Biochemist: A tyrosine stands out among the leucines near the end of this target's last helix. What are the two molecules?

Structural biologist: A helix-turn-helix protein from Synechococcus sp. and a 92-residue helical minibinder. All the structures and outcomes we discuss come from a structural model, so they are plausible but unconfirmed by experiment.

Biochemist: The target sequence is: MRPVLLEGGYFMNENARERLICLLQKEQRTRNMSQRELAKEFGISYTAIQNWYNRTHFPSVLSLEKIAKATGQSHSDLMEYLEGAAQFNEDTIIRQLSRLPKASLAKVMEKGLEYLTVA

The binder starts as: QSPLEKLFENFFDYFMERLKKIPNVSDKEREKFEKIFKDKDFAKAVLKIFALLMNGKFDEAKEAAKKFAKENPELHRFLKKLLEFLKKISSQ

A model of the two together, with the target as the first chain:
Amino acid sequence: MRPVLLEGGYFMNENARERLICLLQKEQRTRNMSQRELAKEFGISYTAIQNWYNRTHFPSVLSLEKIAKATGQSHSDLMEYLEGAAQFNEDTIIRQLSRLPKASLAKVMEKGLEYLTVA
Amino acid sequence: QSPLEKLFENFFDYFMERLKKIPNVSDKEREKFEKIFKDKDFAKAVLKIFALLMNGKFDEAKEAAKKFAKENPELHRFLKKLLEFLKKISSQ
């Protein structure tokens, strides 16, 4: 993977962009929003989101700051997630699971049990 | 009661309520489901698997599952049946 300079001299690679796209798609599903609606909610341009989804551009630092704020994380936490260094501790996971609709939690439990049954 | 225990207790209530709509579930199976959802080793194993998977540590998740199976052979043998019913409930 080849890193690309962000505005301000920070590097992002294609894997980090894929993780950003996955995050934004999850936010769209969770909030029941189109790309245009998500852009408006996050305070970023619709064109910027389209360019990331089309893999033609990398996000600016300002856009990443807005995404971090909108998703309730620090800029540092978002960058750790995008680079694959994010750490999910047990308390955070319990809180996230507790907020899921029970039908969604059932699907997550199904995936976890698949690991435990194959062993 | 810990937050992990509360999470699994709340999910157990949901699971059993949904299970009422599935025919031919014996009282013995219902007791085993209750026992497993209240089992602290099961709850910890599931939480550990989620933590490893969400951090991208797939090989470590496989090793944790193997350890669970060795340490909890009775629970492990029953998990296949639990998974079958969970798939039915999650597809409703």

Each trial is compared with the parent, the best design so far. Tighter or looser binding after the binder's Leu7 to Phe and Ala45 to Lys?

Structural biologist: Much looser, by prediction. In helix 1, Leu7 rests against target Leu97 and Ser98, while Ala45 in helix 3 grazes target Leu116. The variant has no reliable placement, so I can't say which larger side chain is responsible.

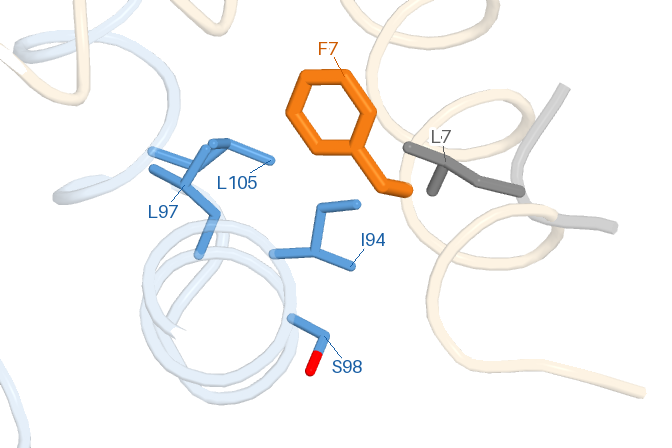
Leu7 to Phe near target Ile94, Leu97, Ser98 and Leu105, with the old side chain gray, the new one orange and target residues blue. Dashes in these pictures mark polar contacts in a single prediction; a bond that most other predictions lack is treated as absent in the text.

Biochemist: Tell me what Lys80 to Leu and Ser90 to Asp, in helix 5, do to affinity.

Structural biologist: They lower predicted affinity sharply. Lys80 only brushes target Thr117, but Ser90 hydrogen-bonds to target Glu110. Aspartate might repel that glutamate, though the modelled complex is too uncertain to tell.

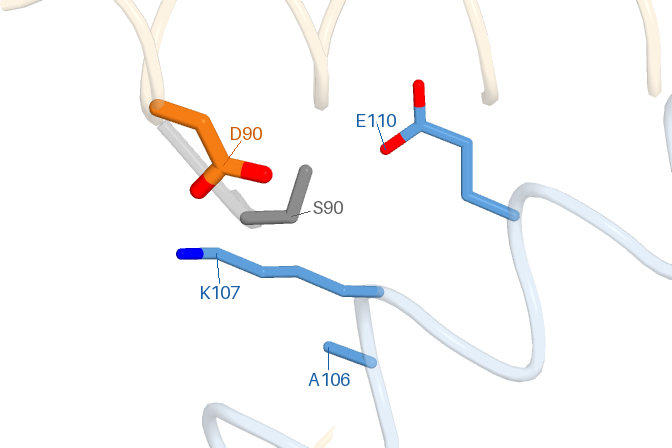
Ser90 to Asp, overlaid on the parent's pose, with target Ala106, Lys107 and Glu110.

Biochemist: Is the interaction likely to be reinforced by Val46 to Ile and Ala51 to Thr, in helix 3?

Structural biologist: Yes, likely reinforced. Val46 meets only target Met109, whereas isoleucine also reaches Gly112, Leu113 and Leu116. Ala51 hardly touches anything, while threonine settles against target Asn89, Glu90 and Ile93. Both seem to fill spare room, and both carry forward.

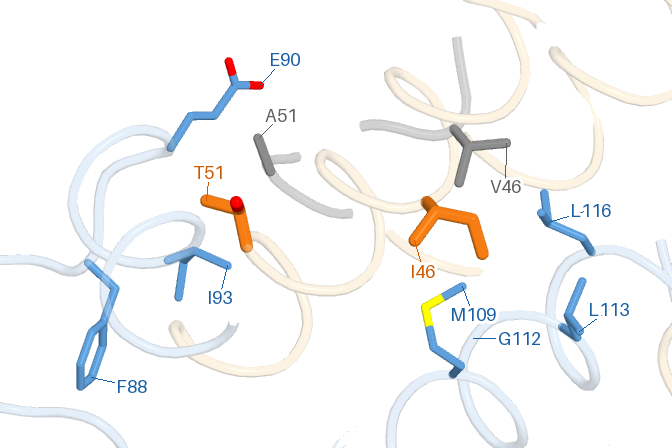
Val46 to Ile and Ala51 to Thr, with target Glu90, Ile93, Met109, Gly112, Leu113 and Leu116.

Biochemist: Do Ala61 to Thr and Ala65 to Met, in helix 4, strengthen binding?

Structural biologist: No, predicted binding gets far weaker. Position 61 loses target Tyr115, position 65 stays on target Leu116, and the binder shifts. These alanines may sit too close to the target to allow extra bulk.

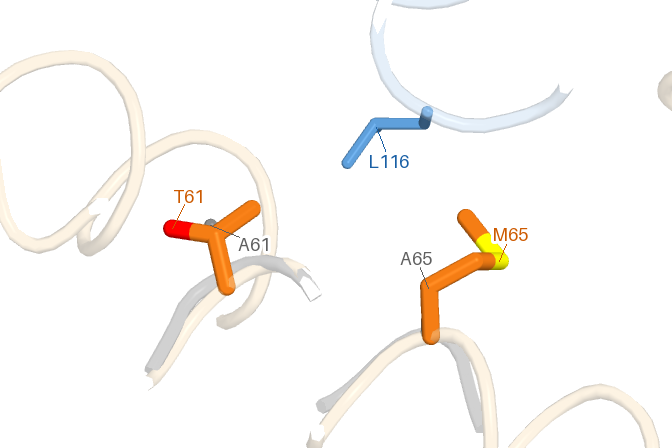
Ala61 to Thr and Ala65 to Met beside target Leu116, with the parent overlaid on the new pose.

Biochemist: Tighter or looser after Ala45 to Gln and Phe58 to Ala?

Structural biologist: Far looser in the model. Glutamine skims target Leu116 just as alanine does. In helix 4, Phe58 lies against target Arg29, while alanine only grazes Ser76 and Tyr115. Losing the ring is a plausible cause.

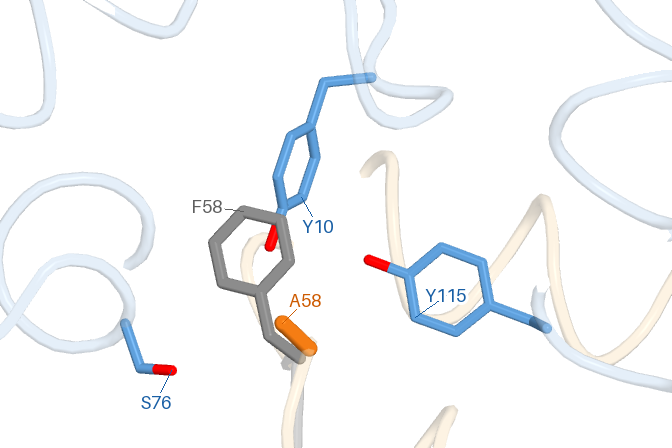
Phe58 to Ala near target Tyr10, Ser76 and Tyr115, with the parent overlaid on the new pose.

Biochemist: What do Phe42 to Ile and Ile49 to Trp, in helix 3, do to affinity?

Structural biologist: They lower it greatly, the model predicts, leaving no dependable pose. In the parent, Phe42 covers target Leu113 and Leu116, and Ile49 meets Tyr115 and Leu116. Isoleucine may fall short, or tryptophan may crowd the helix.

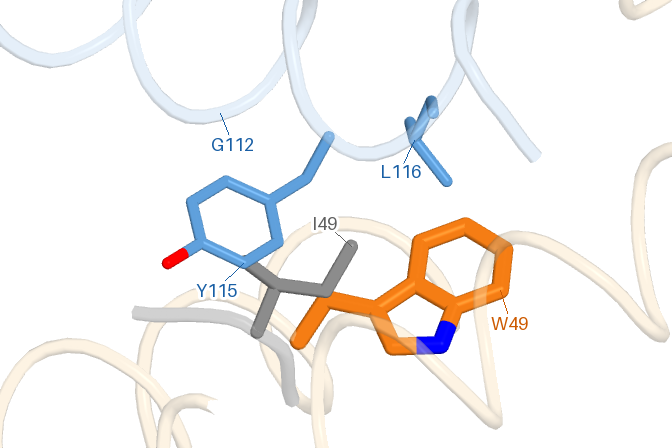
Ile49 to Trp, overlaid on the parent's pose, with target Gly112, Tyr115 and Leu116.

Biochemist: Is the interaction likely to be reinforced by Gln1 to Ser, Phe11 to Tyr and Phe58 to Tyr?

Structural biologist: No, likely undermined. Position 1 stays clear of the target. The binder's Tyr11 keeps target Leu105, Ala106 and Met109, perhaps at the cost of a hydroxyl in greasy surroundings. Position 58 leaves target Arg29 and just brushes Tyr115.

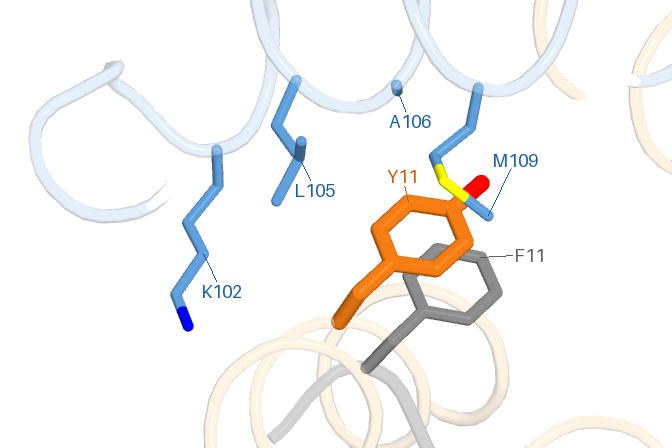
The binder's Phe11 to Tyr, with target Lys102, Leu105, Ala106 and Met109.

Biochemist: Do Asn10 to Ser, Ala65 to Gly and Leu86 to Arg strengthen binding?

Structural biologist: No, modelled binding weakens greatly. Ser10 gains a hydrogen bond to target Lys102, and Arg86 in helix 5 a salt bridge with target Glu110. But position 86 gives up target Ala106 and Met109, and Gly65 scarcely reaches Leu116. The polar gains apparently can't repay the lost nonpolar contact.

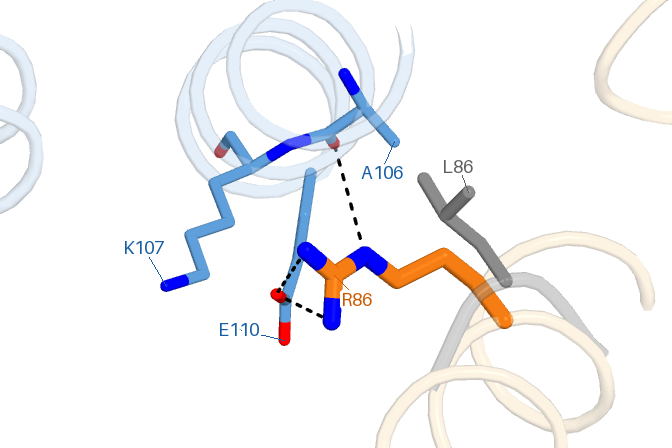
Leu86 to Arg near target Ala106, Lys107 and Glu110, with the parent overlaid on the new pose.

Biochemist: Tighter or looser after Phe50 to Leu, Met54 to Lys and Lys62 to Val?

Structural biologist: Tighter, by prediction. In helix 3, Leu50 keeps target Leu97 and Val108, trading Met109 and Gly112 for target Phe11. Lys54 retains target Phe88 and Ile93, and hydrogen-bonds to the backbone of target Phe11 rather than to Lys26. Val62, like the lysine, meets target Tyr115. The credit can't be divided, and all three join the parent.

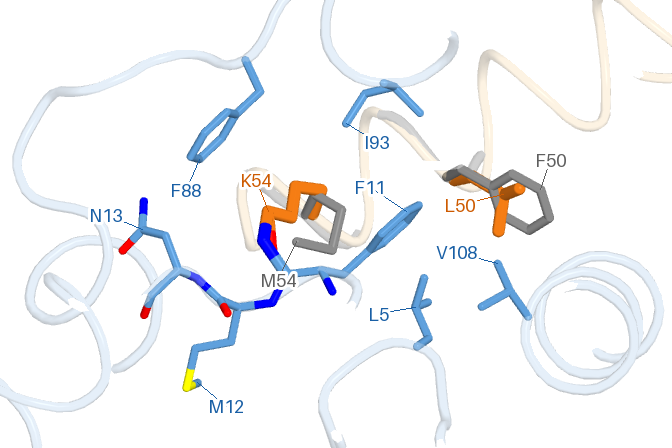
Phe50 to Leu and Met54 to Lys near target Phe11, Phe88, Ile93 and Val108, with the previous parent overlaid on the new pose.

Biochemist: Tell me what Leu47 to Ile and Ile49 to Val do to affinity.

Structural biologist: They raise predicted affinity. Position 47 keeps target Glu90 and Ile94 but releases Ile93, and position 49 keeps target Tyr115 but releases Leu116. The binder's Leu50 now touches target Gly112, so helix 3 may seat more closely. Both replacements are kept.

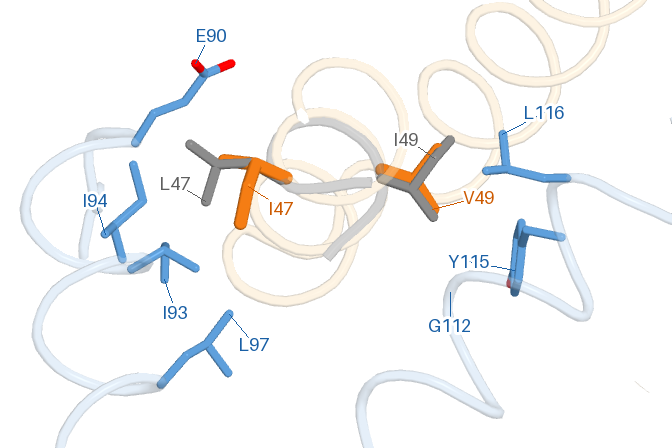
Leu47 to Ile and Ile49 to Val, with target Glu90, Ile93, Ile94, Gly112, Tyr115 and Leu116.

Biochemist: Are Ala65 to Leu and Leu83 to Thr likely to reinforce the interaction?

Structural biologist: No, they likely undermine it badly, and no convincing complex emerges. Ala65 sits on target Leu116, while Leu83 in helix 5 spans target Glu110, Leu113, Glu114 and Thr117. Leucine could overfill the first site, and threonine underfill the second.

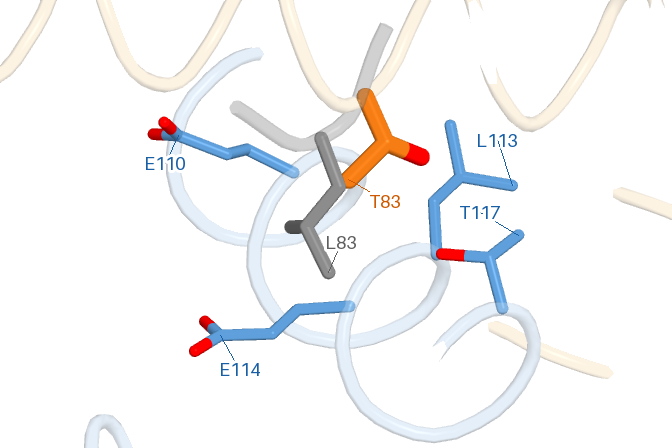
Leu83 to Thr, with target Glu110, Leu113, Glu114 and Thr117.

Biochemist: Do Pro3 to Glu and Ala61 to Ile strengthen binding?

Structural biologist: No, computed binding gets weaker. Position 3 stays marginal, near target Ile94 and now Arg95. Ile61 still touches target Tyr115, but the binder's Val62 loses it, again suggesting little room at 61.

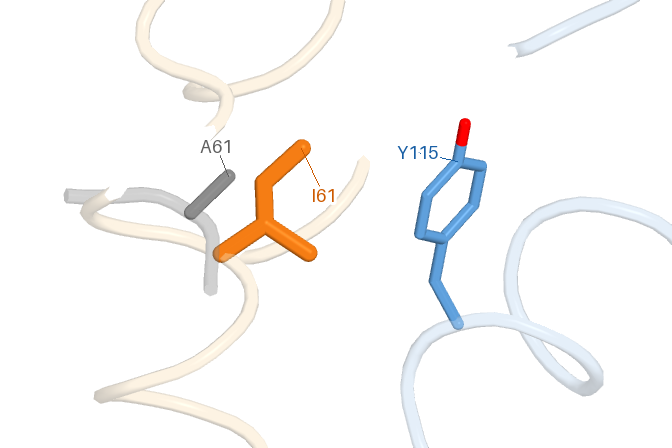
Ala61 to Ile beside target Tyr115.

Biochemist: Tighter or looser after Phe58 to Met, Val62 to Leu and Ala65 to Val?

Structural biologist: Much looser, the model says, with no trustworthy pose. In this parent, Phe58 lies on target His75 and Met79, Val62 on Tyr115, and Ala65 on Leu116. Reshaping them together may spoil the fit of helix 4.

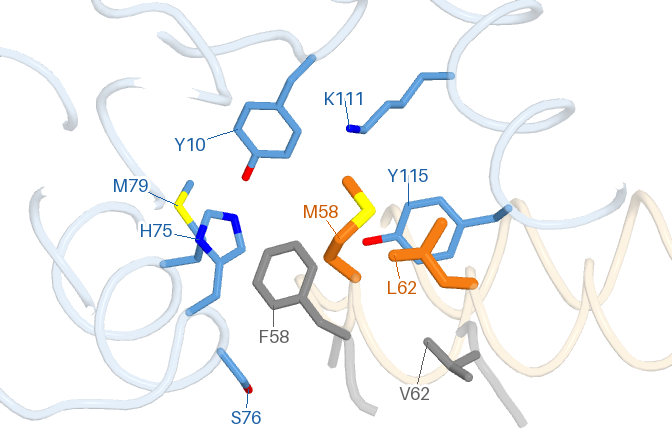
Phe58 to Met and Val62 to Leu, overlaid on the parent's pose, with target His75, Met79 and Tyr115.

Biochemist: What do Leu79 to Arg and Ser90 to Ala, in helix 5, do to affinity?

Structural biologist: They lower it in the prediction. Leu79 covers target Leu113 and Leu116, which arginine abandons to hydrogen-bond with the backbone of Thr117. The binder's His76 also loses its bond to target Leu116. Position 90 keeps target Lys107 and adds Ala106, so I suspect the arginine.

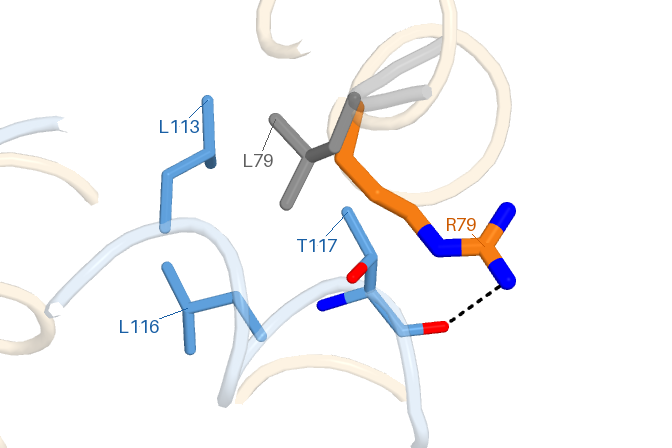
Leu79 to Arg, with target Leu113, Leu116 and Thr117.

Biochemist: Is the interaction likely to be reinforced by Phe8 to Ala and Leu83 to Asn?

Structural biologist: No, likely undermined severely. Phe8 in helix 1 reaches target Met109, and alanine doesn't. Asn83 keeps target Leu113 and hydrogen-bonds to Thr117, but loses Glu110 and Glu114. Both replacements remove hydrophobic surface, which probably matters.

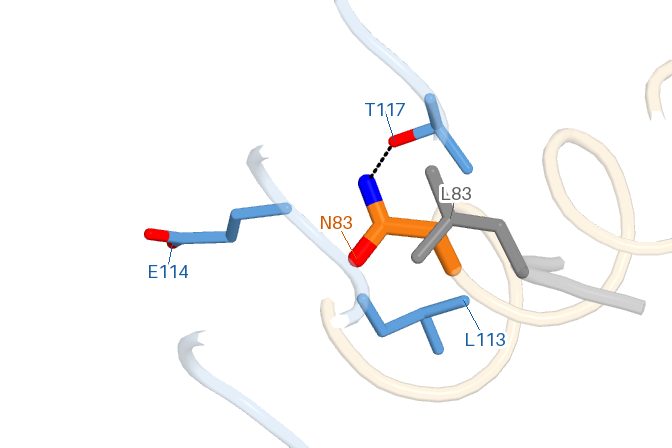
Leu83 to Asn near target Leu113, Glu114 and Thr117, with the parent overlaid on the new pose.

Biochemist: Do Val49 to Met, Lys54 to Thr and His76 to Asn strengthen binding?

Structural biologist: No, predicted binding weakens. Met49 adds target Gly112 and Leu116, but the binder's Ala61 and Val62 come off target Tyr115. Thr54 loses target Phe11. In helix 5, Asn76 lacks histidine's hydrogen bonds to the backbone of target Leu116 and Thr117. Any of these could contribute.

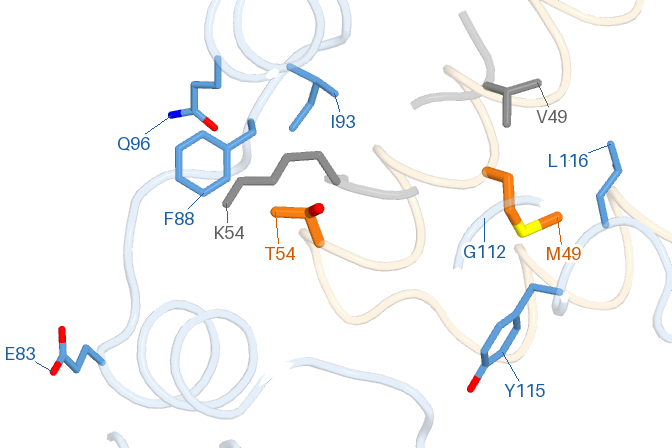
Val49 to Met and Lys54 to Thr, with target Phe88, Ile93, Gly112, Tyr115 and Leu116.

Biochemist: Tighter or looser after Phe42 to Asp and Ala69 to Met?

Structural biologist: Far looser, by prediction, and the placement becomes uncertain. Ala69 in helix 4 merely skims target Ala119. Aspartate would put a charge where Phe42 covers target Leu113 and Leu116, which seems the likelier cause.

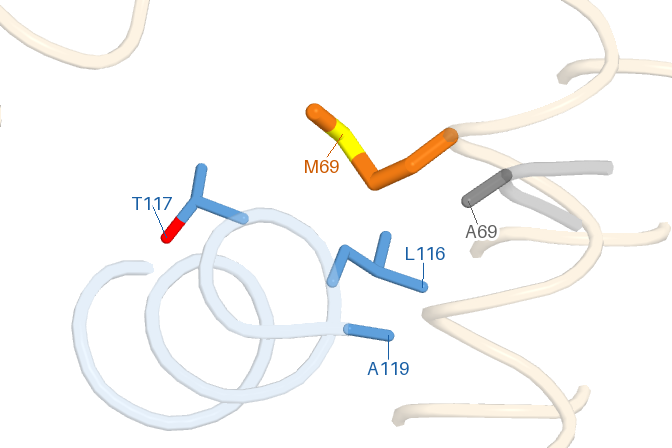
Ala69 to Met, overlaid on the parent's pose, with target Leu116, Thr117 and Ala119.

Biochemist: Tell me what Thr51 to Ile and Lys57 to Ala do to affinity.

Structural biologist: They lower modelled affinity steeply. Ile51 keeps target Glu90 and Ile93 and adds Phe88, while loop position 57 loses its faint touch on target Ser76 and Gln87. The binder's Ile47, Leu50 and Asn55 lose some contact, but that hardly explains so large a drop.

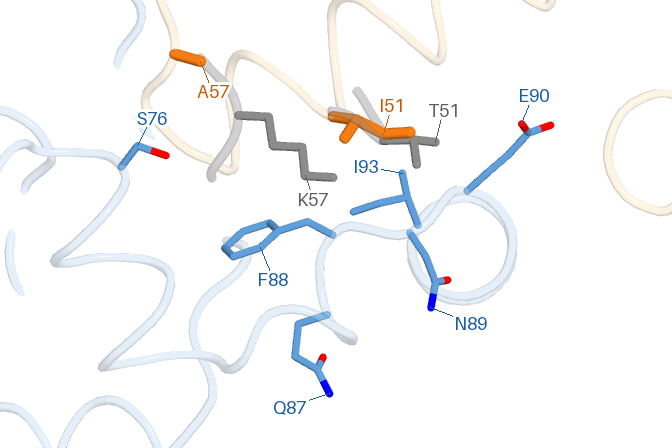
Thr51 to Ile and Lys57 to Ala, with target Ser76, Gln87, Phe88, Glu90 and Ile93.

Biochemist: Which design comes out best?

Structural biologist: The one carrying Val46 to Ile, Leu47 to Ile, Ile49 to Val, Phe50 to Leu, Ala51 to Thr, Met54 to Lys and Lys62 to Val. Its modelled interface is confident, and it is predicted to bind far better than the start.

Its sequence is: QSPLEKLFENFFDYFMERLKKIPNVSDKEREKFEKIFKDKDFAKAIIKVLTLLKNGKFDEAVEAAKKFAKENPELHRFLKKLLEFLKKISSQ

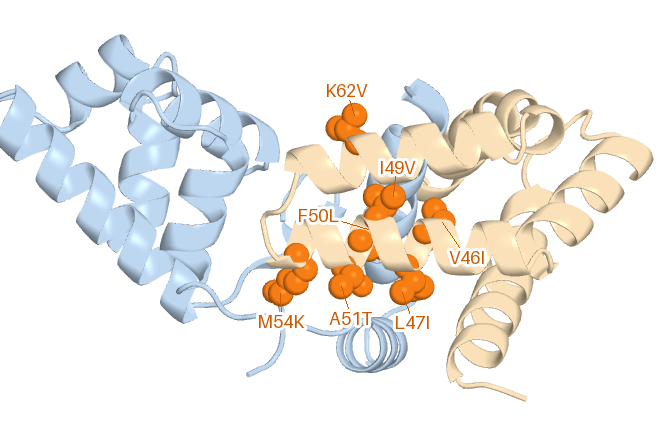
The final complex, with the target pale blue, the binder pale orange and side chains that differ from the start as orange spheres.

Biochemist: So what does this target want from a binder?

Structural biologist: The predictions favor hydrophobic cover along its last helix, although replacements always come in groups, so individual preferences are inferred. The binder's Phe8, Phe11 and Leu86 cover target Met109, while its Phe42, Ile46, Leu79 and Leu83 gather around target Leu113. Target Tyr115 and Leu116 suit compact partners: Val49, Ala61, Val62 and Ala65.

Toward target Phe88, Ile93 and Ile94, the model favors the binder's Ile47, a modest Thr51 and a long Lys54, with Leu50 against target Val108. It also favors keeping the binder's Phe58 on target His75 and Met79, and its His76 for backbone hydrogen bonds.

The predictions argue against extra bulk at binder positions 49, 61 and 65, glycine at 65, shrinking the interface phenylalanines, and trading the leucines of helix 5 for polar side chains, even when a new hydrogen bond or salt bridge forms.